# Mutating a minibinder against an Ohtaekwangia YfiR family protein

Target, a YfiR family protein from Ohtaekwangia: MKSKAKYIVVFAILLCSGVSSQAQSVDYKAQVLFMYNFMKYTNWPTPVGDFRIIVYGNSPISAELKKLALVKKTPNGKSIVVTEVMDAKSITDCEMLYIPDAKSKDLEQIINTIKDKPVLIITQRDGLAKKGACINFFIQDDDRLGFTISIKNLEARKLKIGSELTILAEVVN

Starting binder: NEELKEEVKEHIEELKEADEEDYEEIIEEFLDEAENKEEVLEVAESGFIVYLSADDNEDNDLKMLLIFNRFLAVIKRSLRQ

The predicted pose of the binder on its target:
């Protein structure tokens, strides 16, 4: 390739031509910072060693989560480990599972696979906390990233979320 | 570029000392002074992990979330026609 500048310009054009693509890039960095705080302020029912995050499918969030993992540890000084799986049968034990918008239709199958295991299920798509996810993201009226938590779904998975987060959330039962 | 990075850093530090209700005003004043709002967004996005990693006080992690979330929202509104 003659220069990286041509590749960067093509990438920037793709981002500018798609509002969803541009918003996803910005939203992913914010989502990562939210997910880092979800890790800090949620309690799992058994001691957690390395904190395992599974991304379900292809998503730009994987790269952003891996950048976080290079510079942050769990509160107990353990590693944050990010892996990707492409289907529900490939899901291994984890503390956190992220479902990209494009994979929203798989939520029921994912839940049927993981059963009542204490996995914090987070969806990019709005509304899914009412359909089995623990947390879903959404965009607030003032353009801030927001999130919905389901107390029922957290309790069913024996997850306890701190008041530091519930005061920031839209809470559903 | 390096001058803008320092300006963004200075405003992040100002926001750390401010209350959340003041965030929008501080950010708007910065953006009114900025020559290129798209470049401010790019610098903020590329540098936020660096800003987070440079802060040894883990008690600031939630505050950094609130600052960054507001920063991105205000910039995006300012860029929208």
């Amino acid at each position: 390739m003659k220069s990286k500048a041509k590749y960067i310009v093509v990438f920037a054009i793709l981002l500018c031509s798609g509002v969803s693509s541009q918003a996803q890039s910005v939203d992913y960095k914010a989502q990562v910072l939210f997910m880092y705080n979800f890790m800090k302020y949620t309690n799992w029912p058994t001691p957690v060693g390395d904190f395992r995050i599974i991304v379900y499918g292809n998503s730009p969030i994987s790269a952003e989560l891996k950048k976080l993992a290079l510079v942050k540890k769990t509160p107990n000084g353990k590693s944050i480990v990010v892996t990707e799986v492409m289907d529900a049968k490939s899901i291994t034990d984890c503390e956190m599972l992220y479902i990209p918008d494009a994979k929203s239709k798989d939520l029921e199958q994912i839940i049927n696979t993981i059963k009542d295991k204490p996995v914090l299920i987070i969806t990019q798509r709005d509304g899914l906390a009412k359909k089995g996810a623990c947390i879903n993201f959404f965009i607030q009226d003032d353009d801030r990233l927001g999130f919905t938590i389901s107390i029922k779904n957290l309790e069913a998975r024996k997850l306890k979320i701190g008041s530091e987060l519930t005061i920031l959330a839209e809470v559903v039962n | 570029n390096e001058e803008l990075k320092e300006e963004v850093k200075e405003h992040i530090e100002e926001l750390k000392e401010a209350d959340e209700e003041d965030y929008e005003e501080i950010i708007e004043e910065f953006l009114d002074e900025a020559e290129n709002k798209e470049e401010v967004l790019e610098v903020a996005e590329s540098g936020f992990i660096v800003y987070l990693s440079a802060d040894d006080n883990e008690d600031n992690d939630l505050k950094m979330l609130l600052i960054f979330n507001r920063f991105l929202a205000v910039i995006k509104r300012s860029l929208r026609q």

All structures and effects on binding described here are computed, and none has been tested by experiment.

## Phenylalanine 48 to threonine, arginine 80 to histidine

Does the starting binder tolerate these mutations without losing affinity?

Result: No, predicted affinity falls, and the starting binder remains the parent. On binder helix 3, Phe48 lies against target Lys29, whereas the smaller Thr48 meets target Leu33. On helix 4, His80 gives up arginine's salt bridge to target Asp143. Either mutation could be responsible.

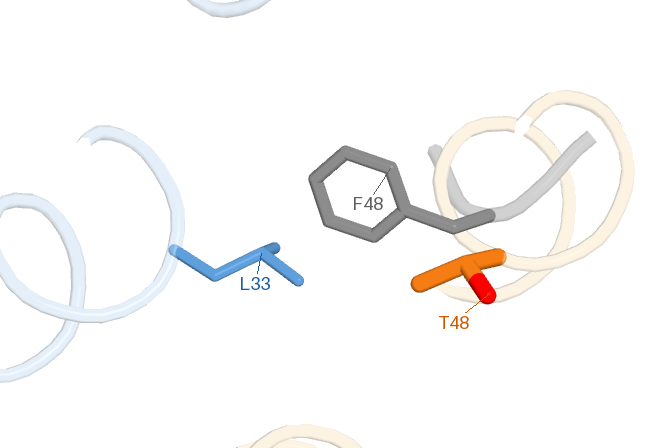
Phenylalanine 48 to threonine near target Leu33, with the old side chain gray, the new one orange and the target blue. Only one of the repeated predictions is pictured each time, with dashes for its possible hydrogen bonds; the discussion ignores those that don't recur across predictions.

## Serine 53 to tryptophan, leucine 65 to phenylalanine

Which binds more strongly, this mutant or the parent?

Result: The parent, by a wide predicted margin. Binder residue 53 trades target Val71 for Leu33, Tyr36 and Lys72. Binder residue 65 keeps target Phe34 and Asn37 but exchanges Leu33 for Leu168. The binder shifts, suggesting that the added bulk fits poorly.

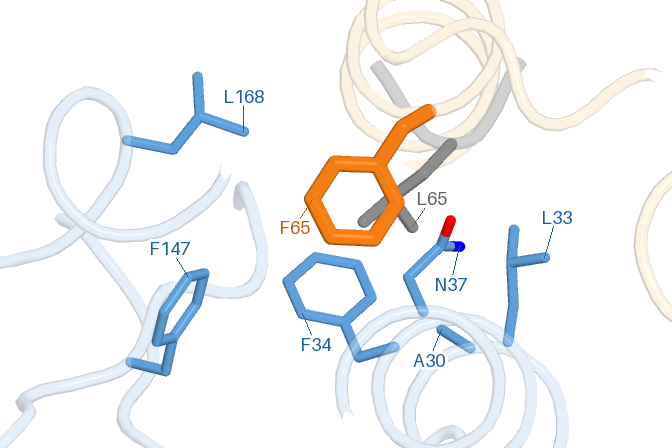
Leucine 65 to phenylalanine among target Leu33, Phe34, Asn37 and Leu168.

## Alanine 73 to serine, arginine 80 to leucine

Is the effect on affinity positive, negative or null?

Result: Negative in the prediction, so the parent stays. Binder Ser73 rests against target Asp143 and Arg144, as alanine does. Binder Leu80 reaches target Ala23 but, being uncharged, cannot keep the Asp143 salt bridge. Hydrogen bonds to target Tyr36 and Lys40 also disappear, leaving the cause uncertain.

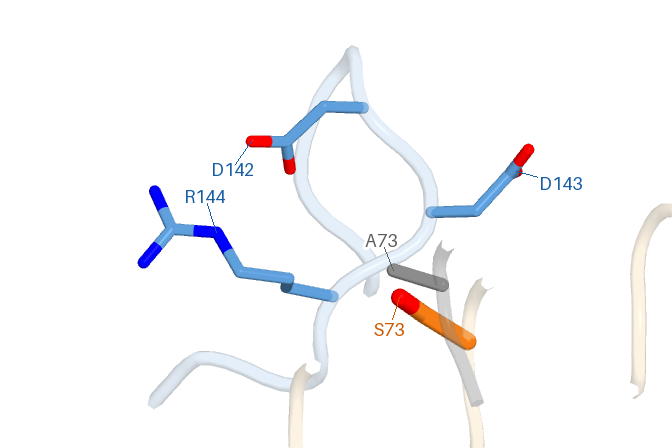
Alanine 73 to serine beside target Asp142, Asp143 and Arg144.

## Serine 53 to leucine, aspartate 61 to threonine, leucine 66 to proline

Would you call this mutant a stronger or weaker binder?

Result: Much weaker, as modelled, and it is dropped. Binder Leu53 still touches target Val71. Binder Thr61 hydrogen-bonds to target Lys40 but lacks aspartate's salt bridges to Lys40 and Lys72. Binder Pro66 loses leucine's contact with target Leu168. Proline has no backbone amide hydrogen and may distort helix 4, which could explain why the binder moves.

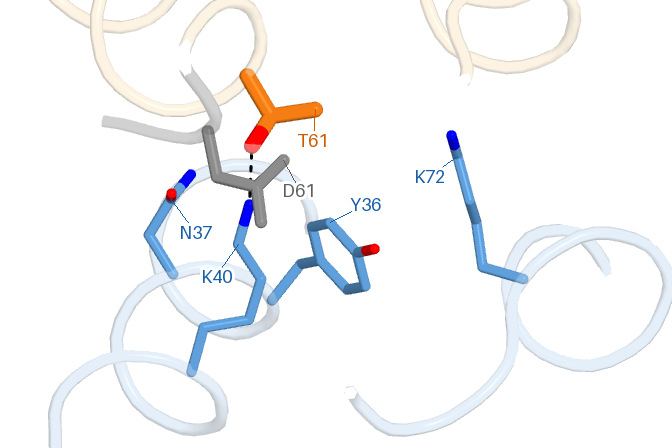
Aspartate 61 to threonine near target Tyr36, Lys40 and Lys72.

## Glutamate 20 to isoleucine, phenylalanine 48 to histidine, phenylalanine 68 to tryptophan

Do these mutations make a better binder?

Result: No, a far worse one by prediction, and the parent stands. Binder Phe68 lies across target Lys29, Ala30 and Leu33, while the larger Trp68 keeps only Leu33. Binder His48 retains target Lys29 and adds Leu33, and binder residue 20 loses a glancing contact with target Arg144. The new rings may suit this target helix less well, though neither is tested alone.

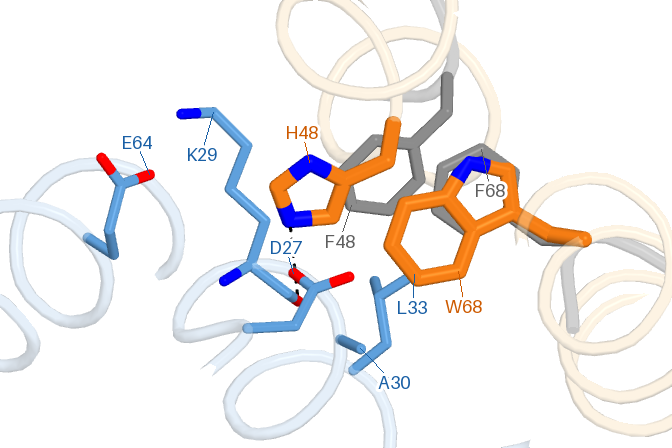
Phenylalanine 68 to tryptophan and phenylalanine 48 to histidine near target Lys29, Ala30 and Leu33.

## Aspartate 55 to glutamate, leucine 62 to valine

Does this pair leave binding intact?

Result: No, it impairs predicted binding and is set aside. In the binder's loop, residue 55 goes from grazing target Lys72 to forming a backbone hydrogen bond with it. Binder Val62 settles on target Tyr41, one of several residues that leucine only brushes. The binder also shifts and loses hydrogen bonds to target Tyr36 and Lys40, perhaps outweighing those gains.

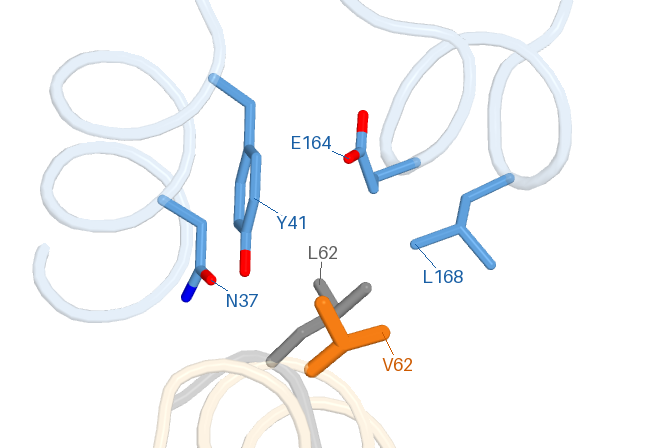
Leucine 62 to valine among target Asn37, Tyr41, Glu164 and Leu168.

## Leucine 41 to methionine, phenylalanine 48 to tyrosine, arginine 70 to tyrosine

Are these mutations tolerated without loss of affinity?

Result: Yes, and predicted affinity improves greatly, making this mutant the parent. The binder repositions, and its Tyr48 keeps target Lys29 while adding Val32, Leu33, Glu64 and Lys67. Tyrosine brings a hydroxyl that phenylalanine lacks, and it hydrogen-bonds to the backbone and side chain of target Glu64.

Binder Met41 reaches target Gln22 and Val26, where leucine has no lasting contact. Binder Tyr70 stays against target Arg144, sacrificing a salt bridge to Asp142 but removing a close pairing of positive charges. All three mutations plausibly contribute.

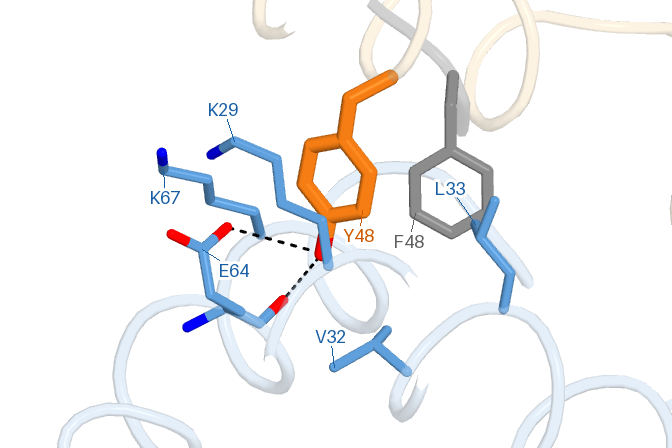
Phenylalanine 48 to tyrosine among target Lys29, Val32, Leu33, Glu64 and Lys67.

## Glutamate 45 to valine, arginine 77 to glutamine

Rank this mutant against the new parent: which binds more strongly?

Result: The parent is predicted to, and is retained. Binder Glu45 forms salt bridges with target Lys29 and Lys67, whereas Val45 merely grazes Lys29. Binder Gln77 keeps the hydrogen bond to the target Asp142 backbone and adds one to Asp143, so the lost charge at 45 seems the likelier cost.

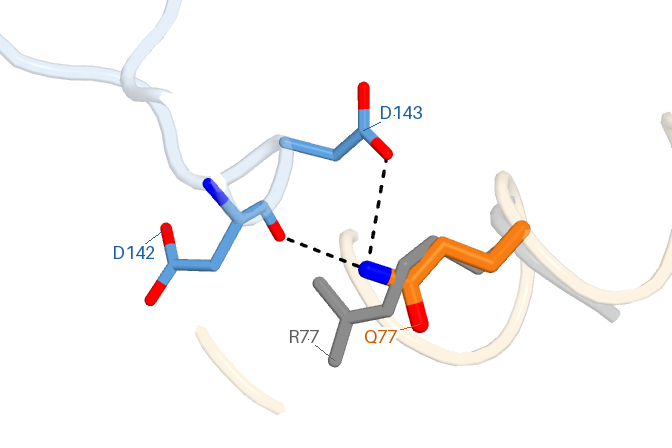
Arginine 77 to glutamine beside target Asp142 and Asp143.

## Methionine 41 to leucine, alanine 54 to glycine, tyrosine 70 to arginine

Is the combined effect on affinity positive, negative or null?

Result: Negative, as computed, so the parent continues. Binder Leu41 lets go of target Gln22 and Val26, and binder Arg70 again puts positive charge beside target Arg144. The binder's flexible Gly54 loses alanine's backbone hydrogen bond to target Lys72. Because it accompanies the two reversions, their own cost cannot be separated.

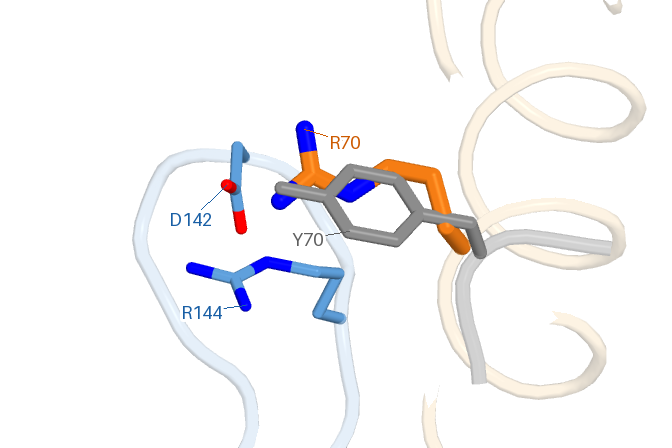
Tyrosine 70 to arginine beside target Asp142 and Arg144.

## Arginine 77 to lysine, arginine 80 to isoleucine

Would these mutations give a stronger or weaker binder?

Result: Neither; predicted binding is comparable, and the parent is kept. Binder Lys77 touches target Asp142 and Asp143 without arginine's hydrogen bond to the backbone. Binder Ile80 swaps the salt bridge with target Asp143 for nonpolar contact with Ala23. These polar links appear dispensable here, or the new packing compensates.

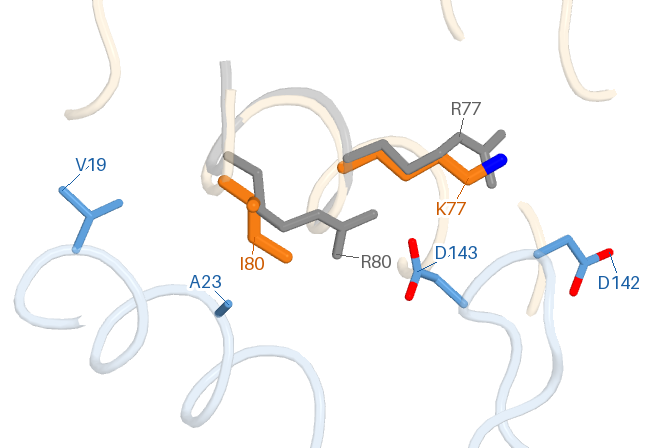
Arginine 77 to lysine and arginine 80 to isoleucine near target Ala23, Asp142 and Asp143.

## Leucine 52 to asparagine, phenylalanine 68 to leucine

Does this pair improve the binder?

Result: No, predicted binding worsens, and the pair is discarded. Binder Leu52 sits against target Lys67 and Leu68 and makes a backbone hydrogen bond to Lys72; polar Asn52 touches only target Val71. Binder Leu68 preserves phenylalanine's contact with target Leu33. Lost hydrophobic packing at 52 is a plausible cause, though the smaller residue 68 may also matter.

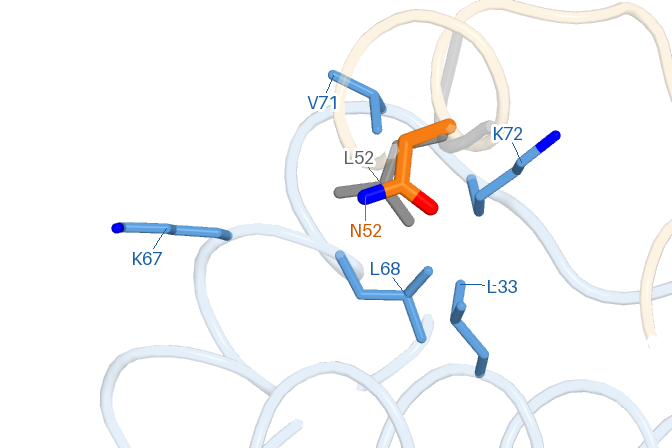
Leucine 52 to asparagine near target Lys67, Leu68, Val71 and Lys72.

## Isoleucine 49 to aspartate, leucine 72 to phenylalanine

Is binding left intact?

Result: Yes, and it is predicted to improve, so this mutant becomes the parent. Binder Ile49 has no stable partner, whereas Asp49 forms a salt bridge with target Lys67. Binder Phe72 covers target Val26, Lys29 and Ala30, as leucine does, but with a broader surface. The charge pairing, the ring or both may help.

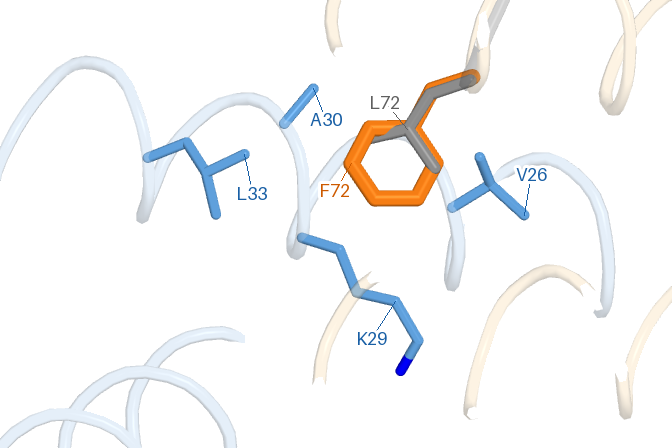
Leucine 72 to phenylalanine near target Val26, Lys29 and Ala30.

## Serine 53 to proline, glutamate 58 to aspartate, aspartate 61 to proline

Can the binder take these mutations without losing affinity?

Result: No, computed affinity drops sharply, and the parent is unchanged. Binder residues 53 and 58 have little or no target contact before or after. Binder Pro61 still touches target Tyr41 but loses its hydrogen bond and the Lys40 salt bridge. The binder shifts, and its Glu45 loses both salt bridges, suggesting that proline disturbs the backbone.

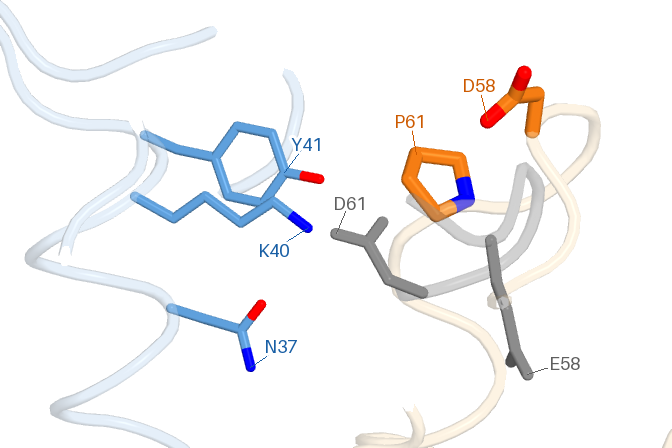
Aspartate 61 to proline and glutamate 58 to aspartate near target Asn37, Lys40 and Tyr41.

## Glycine 47 to alanine, aspartate 61 to proline

Which holds the target more strongly, mutant or parent?

Result: Neither; they are predicted to be equivalent, and the parent stays. Binder residue 47 makes no lasting contact either way, and Pro61 only skims target Lys40 and Tyr41. Aspartate's salt bridge and hydrogen bond thus seem expendable. The previous mutant's drop more likely involves Pro53, Asp58 or the combination.

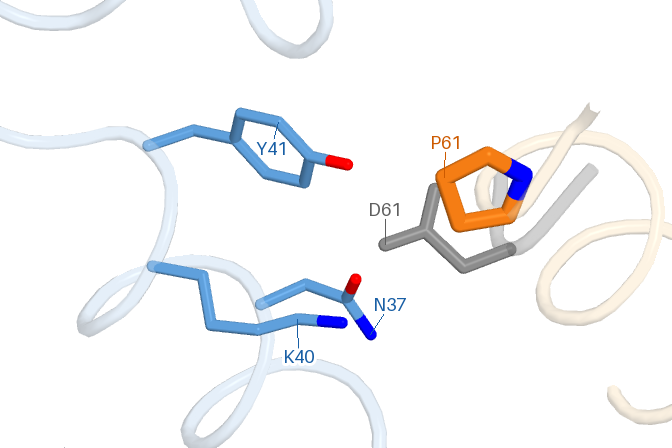
Aspartate 61 to proline near target Asn37, Lys40 and Tyr41.

## Tyrosine 51 to lysine, alanine 54 to glycine, asparagine 69 to methionine

Is their effect on affinity positive, negative or null?

Result: Strongly negative in the prediction, and they are not kept. The mutant cannot be placed reliably on the target, so its contacts are unknown. In the parent, Tyr51 touches target Leu33 and hydrogen-bonds to Asn37, while binder Ala54 makes a backbone hydrogen bond to target Lys72. Binder Asn69 nestles against target Phe34, Arg144 and Leu145 and hydrogen-bonds to the Leu145 backbone, a role methionine is unlikely to fill.

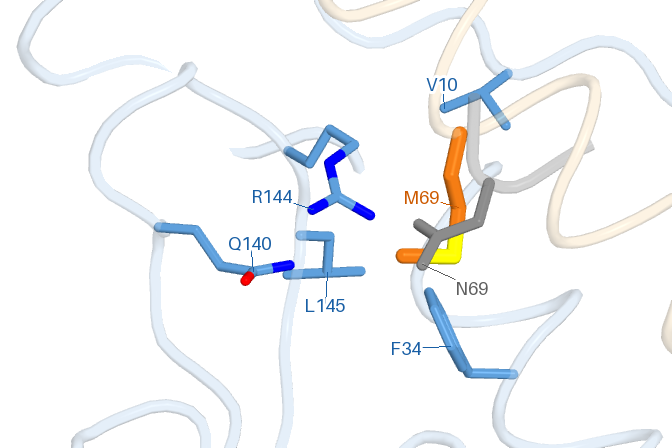
Asparagine 69 to methionine with target Phe34, Arg144 and Leu145.

## Lysine 37 to proline, leucine 62 to isoleucine

Would you expect stronger or weaker binding?

Result: Neither; modelled binding is about the same, and the parent remains. Binder residue 37 exchanges contact with target Val19 for a faint touch on Gln22. Binder Ile62, similar to leucine in size and hydrophobicity, preserves the contacts with target Tyr41 and Glu164.

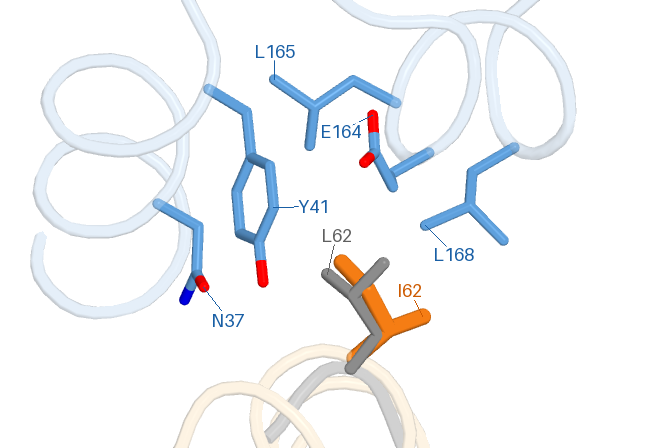
Leucine 62 to isoleucine near target Tyr41, Glu164 and Leu168.

## Tyrosine 51 to arginine, isoleucine 75 to arginine, arginine 77 to lysine

Is this mutant a better binder?

Result: No, it is predicted to be far worse and is dropped. Binder Arg51 loses tyrosine's hold on target Leu33 and Asn37. Binder Arg75 keeps target Val26 but brings charge to a nonpolar contact, and binder Lys77 loses the hydrogen bond to target Asp142 and scarcely reaches Asp143. Since an earlier mutant tolerates Lys77, positions 51 and 75 are the likelier causes.

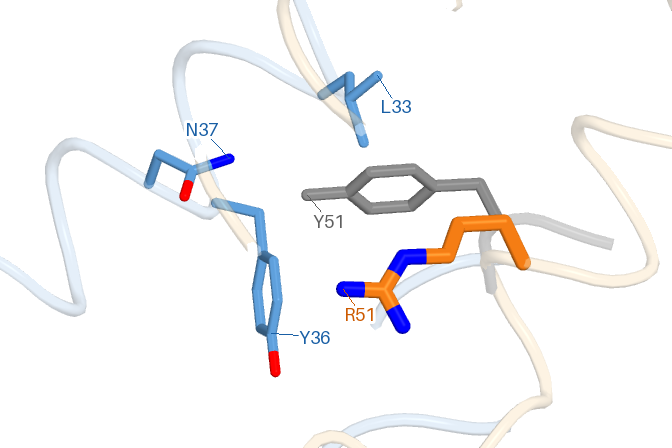
Tyrosine 51 to arginine near target Leu33, Tyr36 and Asn37.

## The best design and what the target wants

The best design carries leucine 41 to methionine, phenylalanine 48 to tyrosine, isoleucine 49 to aspartate, arginine 70 to tyrosine and leucine 72 to phenylalanine. Its interface is modelled with confidence, and it is predicted to bind far better than the starting binder.

Final binder: NEELKEEVKEHIEELKEADEEDYEEIIEEFLDEAENKEEVMEVAESGYDVYLSADDNEDNDLKMLLIFNYFFAVIKRSLRQ

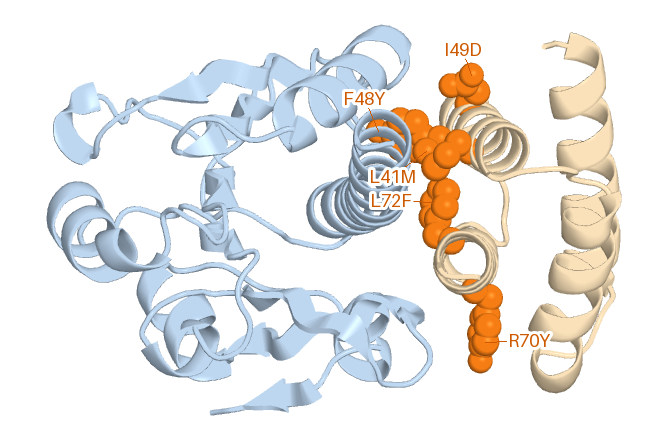
The final complex, with the target pale blue, the binder pale orange and side chains that differ from the start as orange spheres.

Binder helices 3 and 4 carry most of the interface, though the role of each position is inferred from grouped mutations. On helix 3, the predictions favor tyrosines at 48 and 51, which combine packing against target Leu33 with hydrogen bonds. They also favor acidic residues at 45 and 49 facing the target's Lys29 and Lys67 patch, flanked by the binder's nonpolar Met41 and Leu52.

On helix 4, they favor hydrophobic residues at 65, 68, 72 and 75, asparagine at 69 for the target Leu145 backbone, and uncharged tyrosine at 70 beside target Arg144. Binder positions 37, 47, 61, 62, 77 and 80 accept some substitutions, depending on context. The predictions argue against proline at 53 or 66, added bulk at 53 and 65 together, and positive charge in place of Tyr51.